A helical minibinder against a bacterial ferric uptake regulator

The starting design is a 67-residue minibinder that lays its first and third helices against a bacterial transcriptional regulator of the Fur family. All structures and binding changes described here are computed predictions, not experimental observations.

Target sequence: MGIIKYKTKQQELLLSCFKAMQGRHFTAEDVSAYFQKKNISIGIATIYRQIEKFVAQGVVQKYFLGEQNAACFQYMGEECHKEVSHFHLKCEKCGTLIHLECHDLEKLSSHLMADHGFTLDPFRTVFYGLCKNCSHAANSL

Starting design: GTFEALLDYLYRESKRLARQGRTEAIRELFERALRNSDLSDRQRRFLRDFQREIIEEAEEAIRRRRN

Predicted structure:
Amino acid sequence: MGIIKYKTKQQELLLSCFKAMQGRHFTAEDVSAYFQKKNISIGIATIYRQIEKFVAQGVVQKYFLGEQNAACFQYMGEECHKEVSHFHLKCEKCGTLIHLECHDLEKLSSHLMADHGFTLDPFRTVFYGLCKNCSHAANSL
Amino acid sequence: GTFEALLDYLYRESKRLARQGRTEAIRELFERALRNSDLSDRQRRFLRDFQREIIEEAEEAIRRRRN
């Protein structure tokens, strides 16, 4: 799913915006502000509608990981990624969101279902801690 | 933050109401949010532009189905 074969001019503008925000999660308001700075007029309802299309195609991933469970998004790339489950780590110091495809965490999900009857929701699940750089910086005085 | 969560809620509910053809309910949804939310003047203007855009799209969709 999610093969992008045809792009409108508006979709190309949005993809350029997403690439500029690569490595960060963003909101529809962030996208709106990006285009306002460039004097490009795109309404917020249009931005939401287009982001939802990119989410359906796997180009953008939607998360409910923002403050107060607000929706946020991340650019995943233009190629289709059929991800069964992703795990997310968030650094409490720098705010970096780390994406993991980790077999041991998949085993954890299976364990929760098999032994505790709990189905994990990966789009609402985040492990908070310190990334390597922030943990290393804390030890390097 | 809180404003971003409000935008997401308003969009999702407006989409649901638009599919039901309930354009007046969309207007009321935004008016309640504007009354009940602690918003800056900039955020209020943003929501009114958002409301106008959503309603125009919903009304346009209704006209297309009748023509």

On the binder's first helix, Phe3, Glu4 and Ala5 meet the target's Glu29, Thr27 and Ala70, respectively. Leu7, Asp8 and Tyr11 gather around the target's Tyr48, while Asp8 and Lys15 form salt bridges to its Lys62 and Glu52. On the third helix, Phe46, Phe50, Glu53 and Ile54 cover the start of a target helix at Ile44 and Ala45, and Glu57 pairs with the target's Arg49. Each variant is built from, and compared with, the working design, meaning the best one so far.

If we introduce F50Y, the prediction is looser binding. The binder's Phe50 rests against the target's Ile44, Ala45 and Tyr48, whereas the tyrosine variant cannot be placed reliably on the target. A plausible reason is that this largely nonpolar patch offers the added hydroxyl neither room nor a partner.

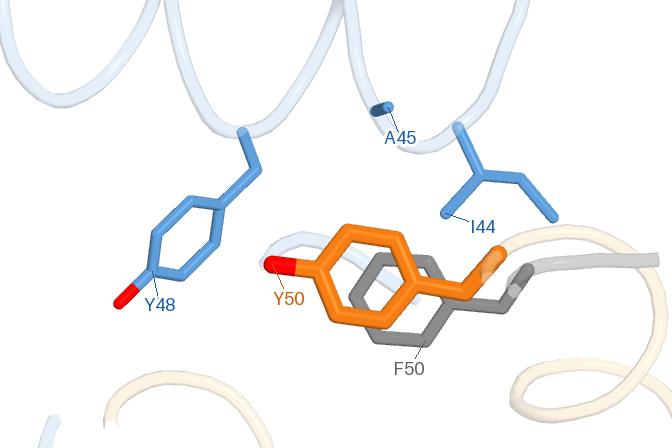
F50Y beside target Ile44, Ala45 and Tyr48, with the old side chain gray, the new one orange and the target's residues blue. Throughout, dashed lines are the polar contacts of just the one model drawn; a bond that most other predictions lack is treated as absent in the text.

Given A5F, the variant is expected to fall short of the working design. The binder's Ala5 sits against Ala70 in a target loop, and with phenylalanine there the complex has no dependable arrangement. A ring is probably too bulky for so close an approach.

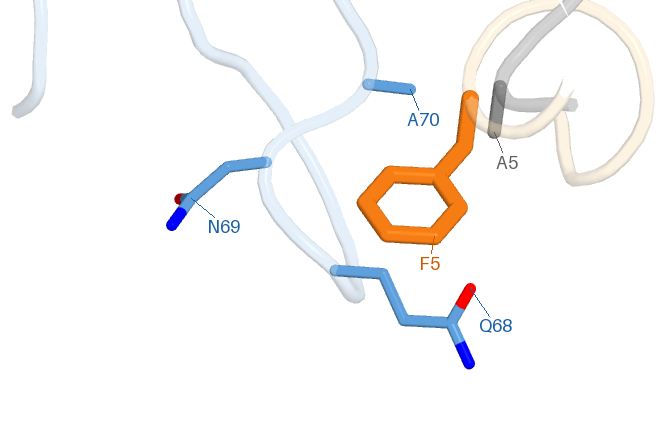
A5F beside the target's Gln68, Asn69 and Ala70.

Predicted binding by the F50M and I54V variant trails that of the working design. Both original side chains touch the target's Ala45, and the variant's placement is uncertain. Exchanging a rigid ring for a flexible chain while shortening its neighbor may loosen the nonpolar fit, though the two effects cannot be separated.

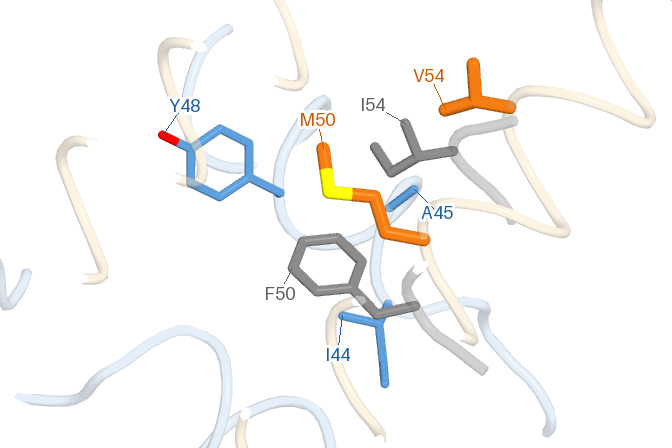
F50M and I54V with the target's Ile44, Ala45 and Tyr48.

If we introduce Y11F and F46L, the model gives much tighter binding. The binder's Tyr11 lies against the target's Tyr48 and Glu52 and hydrogen bonds to the latter. Phe11 gives up that bond but keeps both neighbors and also reaches Arg49. On the third helix, Leu46 touches the target's Ile44 just as Phe46 does. Either side chain may settle more comfortably, and neither can take the credit alone. Both mutations enter the working design.

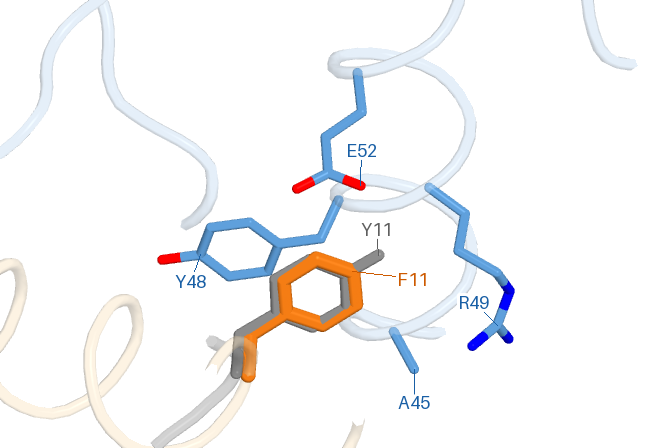
Y11F among the target's Ala45, Tyr48, Arg49 and Glu52.

Given G1K and F3V, the variant is expected to bind less well than the working design. The binder's first residue merely grazes the target loop, at Ala70 before and Gln68 after. Val3 only brushes the target's Glu29, against which Phe3 rests, and farther away the binder's Glu53 loses a hydrogen bond it now makes to the target's Thr46. These losses may outweigh the removal of an unfavorable closeness between binder Arg12 and target Lys62.

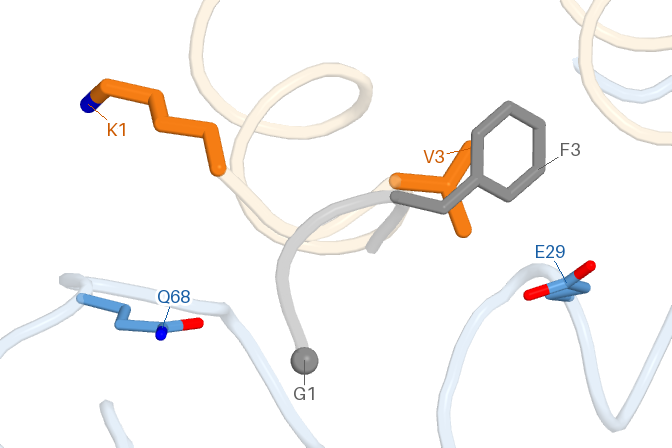
F3V and G1K with the target's Glu29 and Gln68.

Modelled binding by the E53T variant falls far behind that of the working design. The binder's Glu53 hydrogen bonds to the backbone of the target's Ile44, Ala45 and Thr46 and to the Thr46 side chain, and forms a salt bridge with Arg49. The first turn of a helix exposes backbone NH groups, which a carboxylate caps well. Threonine is short and uncharged, so it presumably cannot do this job, and no reliable complex emerges.

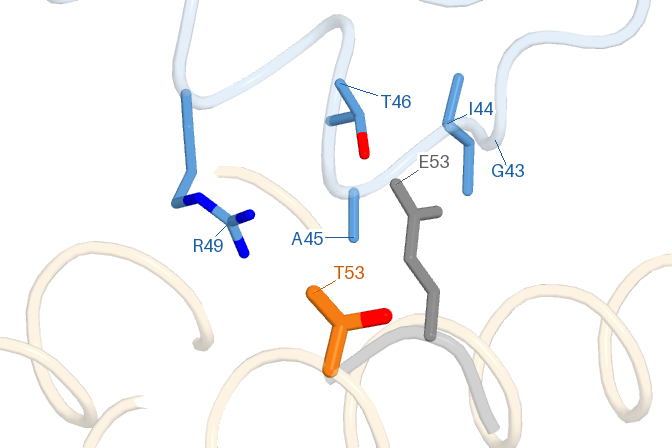
E53T with the target's Gly43, Ile44, Ala45, Thr46 and Arg49.

If we introduce D8M, binding is predicted to tighten. The binder's Asp8 no longer shows its initial salt bridge and contributes only a backbone hydrogen bond to the target's Tyr48. Met8 keeps that bond and lays its side chain against Tyr48 and Ala71, while the binder's Phe11 gains contact with the target's Ala45. Replacing an unpaired charge with a pliable nonpolar chain seems to suit this spot. D8M is carried forward.

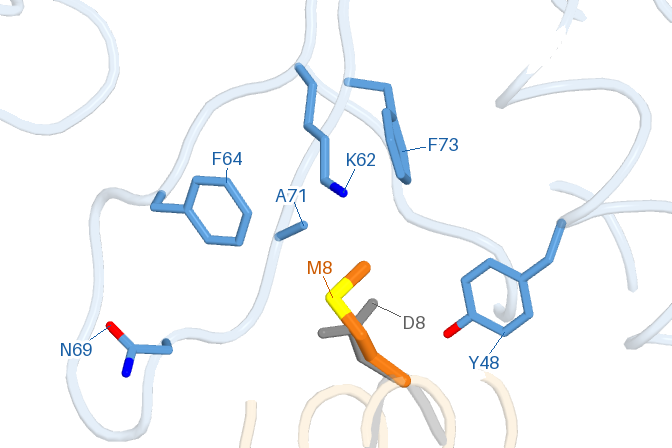
D8M near the target's Tyr48, Lys62, Phe64, Asn69, Ala71 and Phe73.

Given L7F, the variant is expected to fall far short of the working design. The binder's Leu7 leans on the target's Tyr48, and the phenylalanine variant finds no convincing position. Although aromatic rings often pair well, this space probably fits leucine and cannot take a broader, stiffer group.

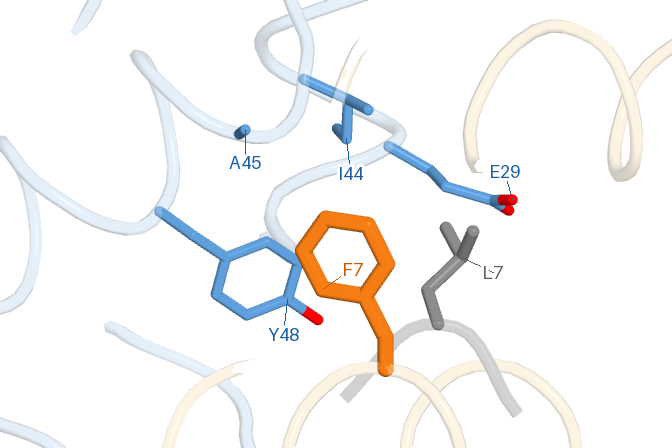
L7F with the target's Glu29, Ile44, Ala45 and Tyr48.

Computed binding by the E4N variant surpasses that of the working design. The binder's Glu4 hydrogen bonds to the target's Tyr48 and the backbone of Glu29, but brings its negative charge close to that same glutamate. Asn4 retains the contact with Thr27 and bonds instead to the backbone of Ala71, and the binder's Ala5 now rests on the target's Gln68. The neutral amide likely relieves repulsion while still satisfying a polar partner. E4N joins the working design.

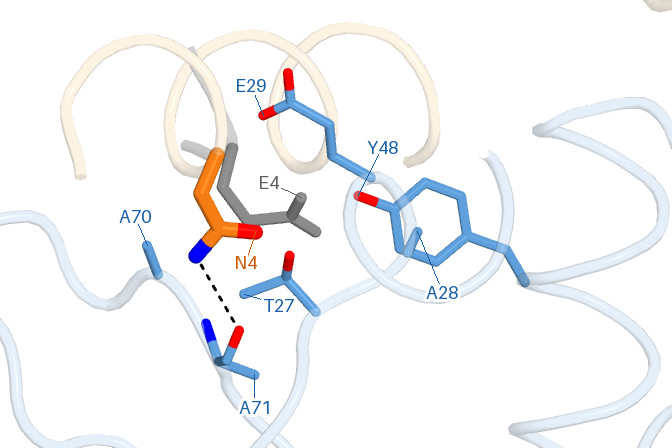
E4N among the target's Thr27, Ala28, Glu29, Tyr48, Ala70 and Ala71.

If we introduce R19E, predicted binding holds steady. Neither residue at this position on the binder's first helix makes a lasting contact with the target, which may explain why reversing the charge matters so little. The contact between binder Ala5 and target Gln68 disappears at no evident cost. The working design keeps Arg19.

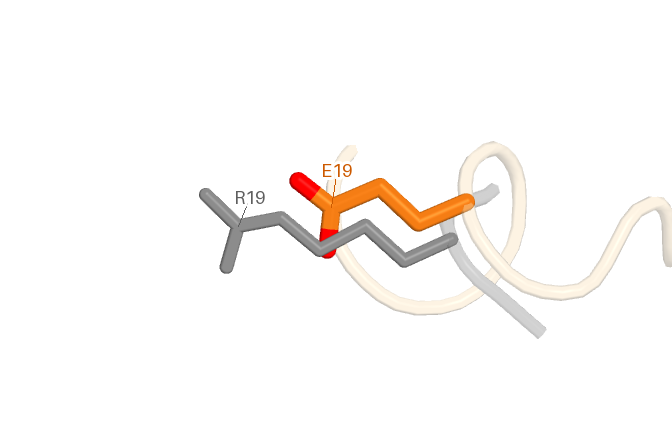
R19E, with no target residue near enough to be drawn.

Given N4Q and E53L, the variant is expected to bind far more weakly than the working design. Its placement is too uncertain to assign new contacts. Leucine cannot reproduce the hydrogen bonds from the binder's Glu53 to the target's helix start, a likely cause in light of E53T. The longer Gln4 might also fit poorly against the backbone of the target's Ala71, but its share is unknown.

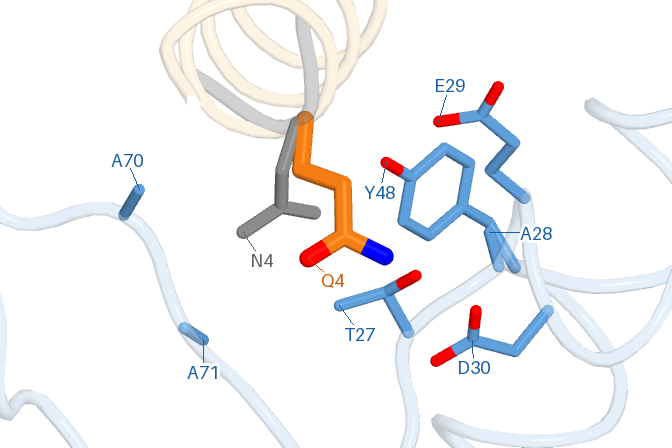
N4Q, with the variant laid onto the earlier design's pose, near the target's Thr27, Ala28, Glu29, Asp30, Tyr48, Ala70 and Ala71.

Predicted binding by the M8I variant lags far behind that of the working design. The binder's Ile8 still touches the target's Tyr48 and Ala71 and adds Ala70, but the backbone hydrogen bond to Tyr48 is gone. Isoleucine branches right beside the main chain and may crowd that bond out, a loss that extra nonpolar contact apparently does not repay.

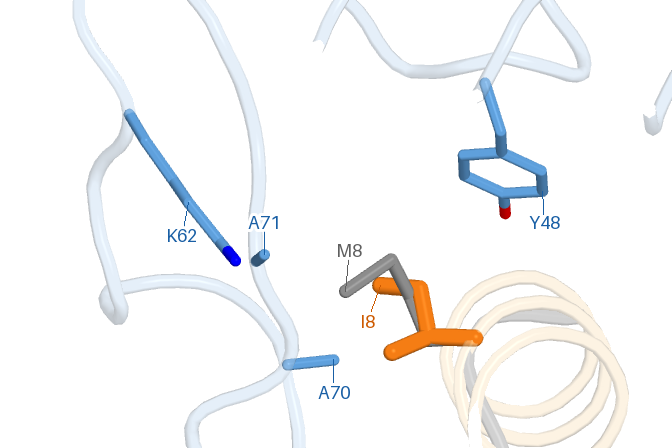
M8I with the target's Tyr48, Lys62, Ala70 and Ala71.

If we introduce Q51K and E57D, the model shows essentially unchanged binding. Binder position 51 has no persistent target contact as either residue, and Asp57 preserves the salt bridge from Glu57 to the target's Arg49. The flexible arginine can presumably meet either acid. Neither mutation is retained.

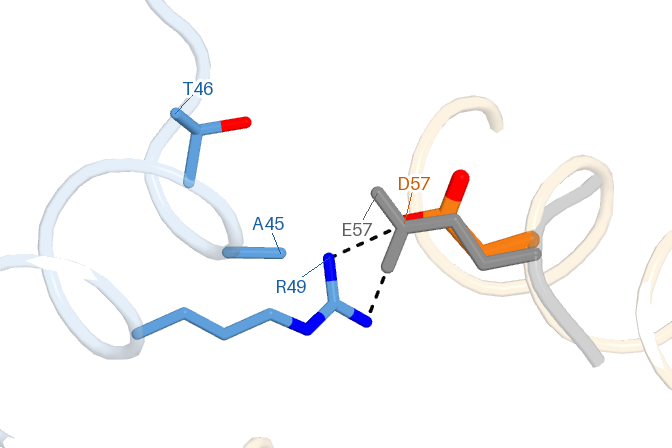
E57D near the target's Ala45, Thr46 and Arg49.

Given M8G and F11Y, the variant is expected to roughly equal the working design. The binder's Gly8 loses methionine's side-chain contacts yet keeps the backbone hydrogen bond to the target's Tyr48. Tyr11 gives up the target's Ala45 and Arg49 but regains its bond to Glu52. The changes may offset each other, or both may be mild. Beside M8I, this suggests that access to the backbone at position 8 matters more than bulk. Met8 and Phe11 stay.

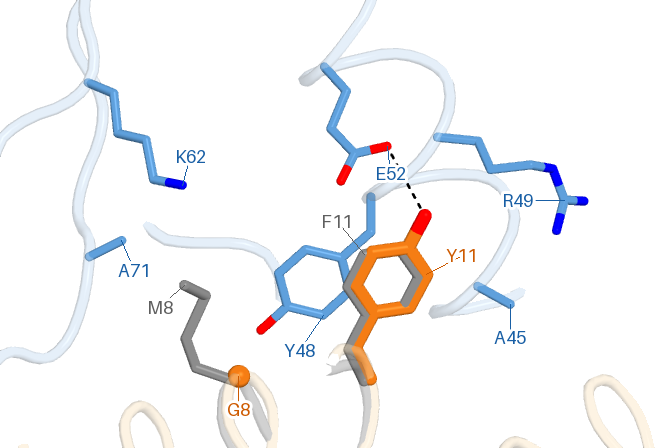
F11Y and M8G with the target's Ala45, Tyr48, Arg49, Glu52, Lys62 and Ala71.

Modelled binding by the F50L and E53Y variant is far below that of the working design, and no trustworthy arrangement is found. The binder loses both the ring that covers the target's Ile44 and Ala45 and the carboxylate that caps their backbone. Either loss could be responsible, since earlier substitutions at each position also fare poorly.

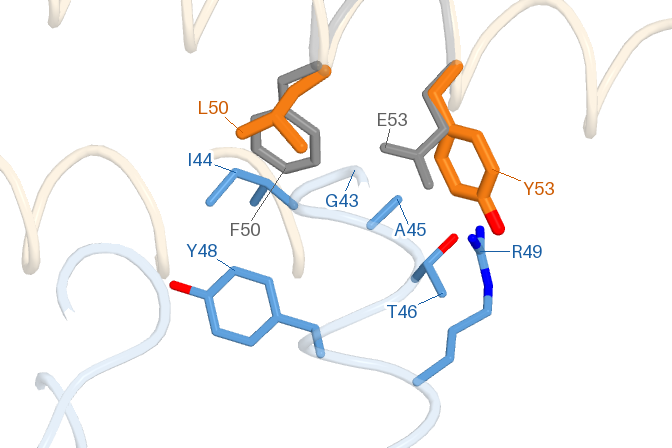
E53Y and F50L, with the variant laid onto the earlier design's pose, beside the target's Gly43, Ile44, Ala45, Thr46, Tyr48 and Arg49.

If we introduce A5V, the prediction is much looser binding. The binder's Ala5 touches the target's Gln68, whereas Val5 meets Ala70. That shift alone does not explain so large a drop, but together with A5F it suggests that there is little room beside this loop.

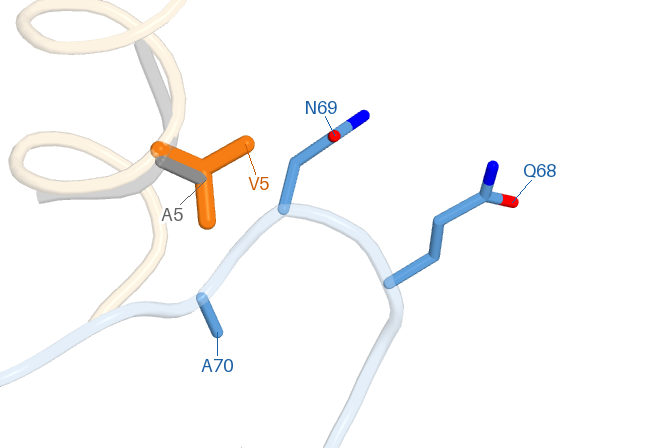
A5V beside the target's Gln68, Asn69 and Ala70.

The best design overall carries E4N, D8M, Y11F and F46L. It is predicted to bind far better than the starting design, with a confidently modelled interface.

Final design: GTFNALLMYLFRESKRLARQGRTEAIRELFERALRNSDLSDRQRRLLRDFQREIIEEAEEAIRRRRN

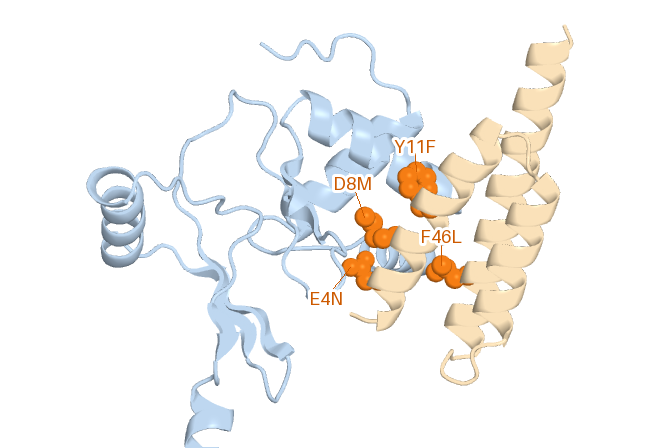
The final complex, with the target pale blue, the binder pale orange and the side chains that differ from the start as orange spheres.

Against this target, the predictions favor a binder that caps the helix start at Ile44 to Thr46 with a glutamate at position 53 and covers the adjoining nonpolar surface with Phe50, alongside Leu46 and Ile54. Around the target's Tyr48, they favor leucine at binder position 7, an aromatic ring at 11, and a residue at 8 that leaves the backbone hydrogen bond intact, with methionine preferred to aspartate. Toward the target's Thr27 and its Gln68 to Ala71 loop, they favor neutral asparagine at position 4 and small alanine at 5, with Phe3 resting on the target's Glu29. The binder's Lys15 and either acid at 57 complement the target's Glu52 and Arg49.

The features to avoid, by the same predictions, are a negative charge at binder position 4, added bulk at 5 or 7, branching next to the backbone at 8, and replacement of Phe50 or Glu53.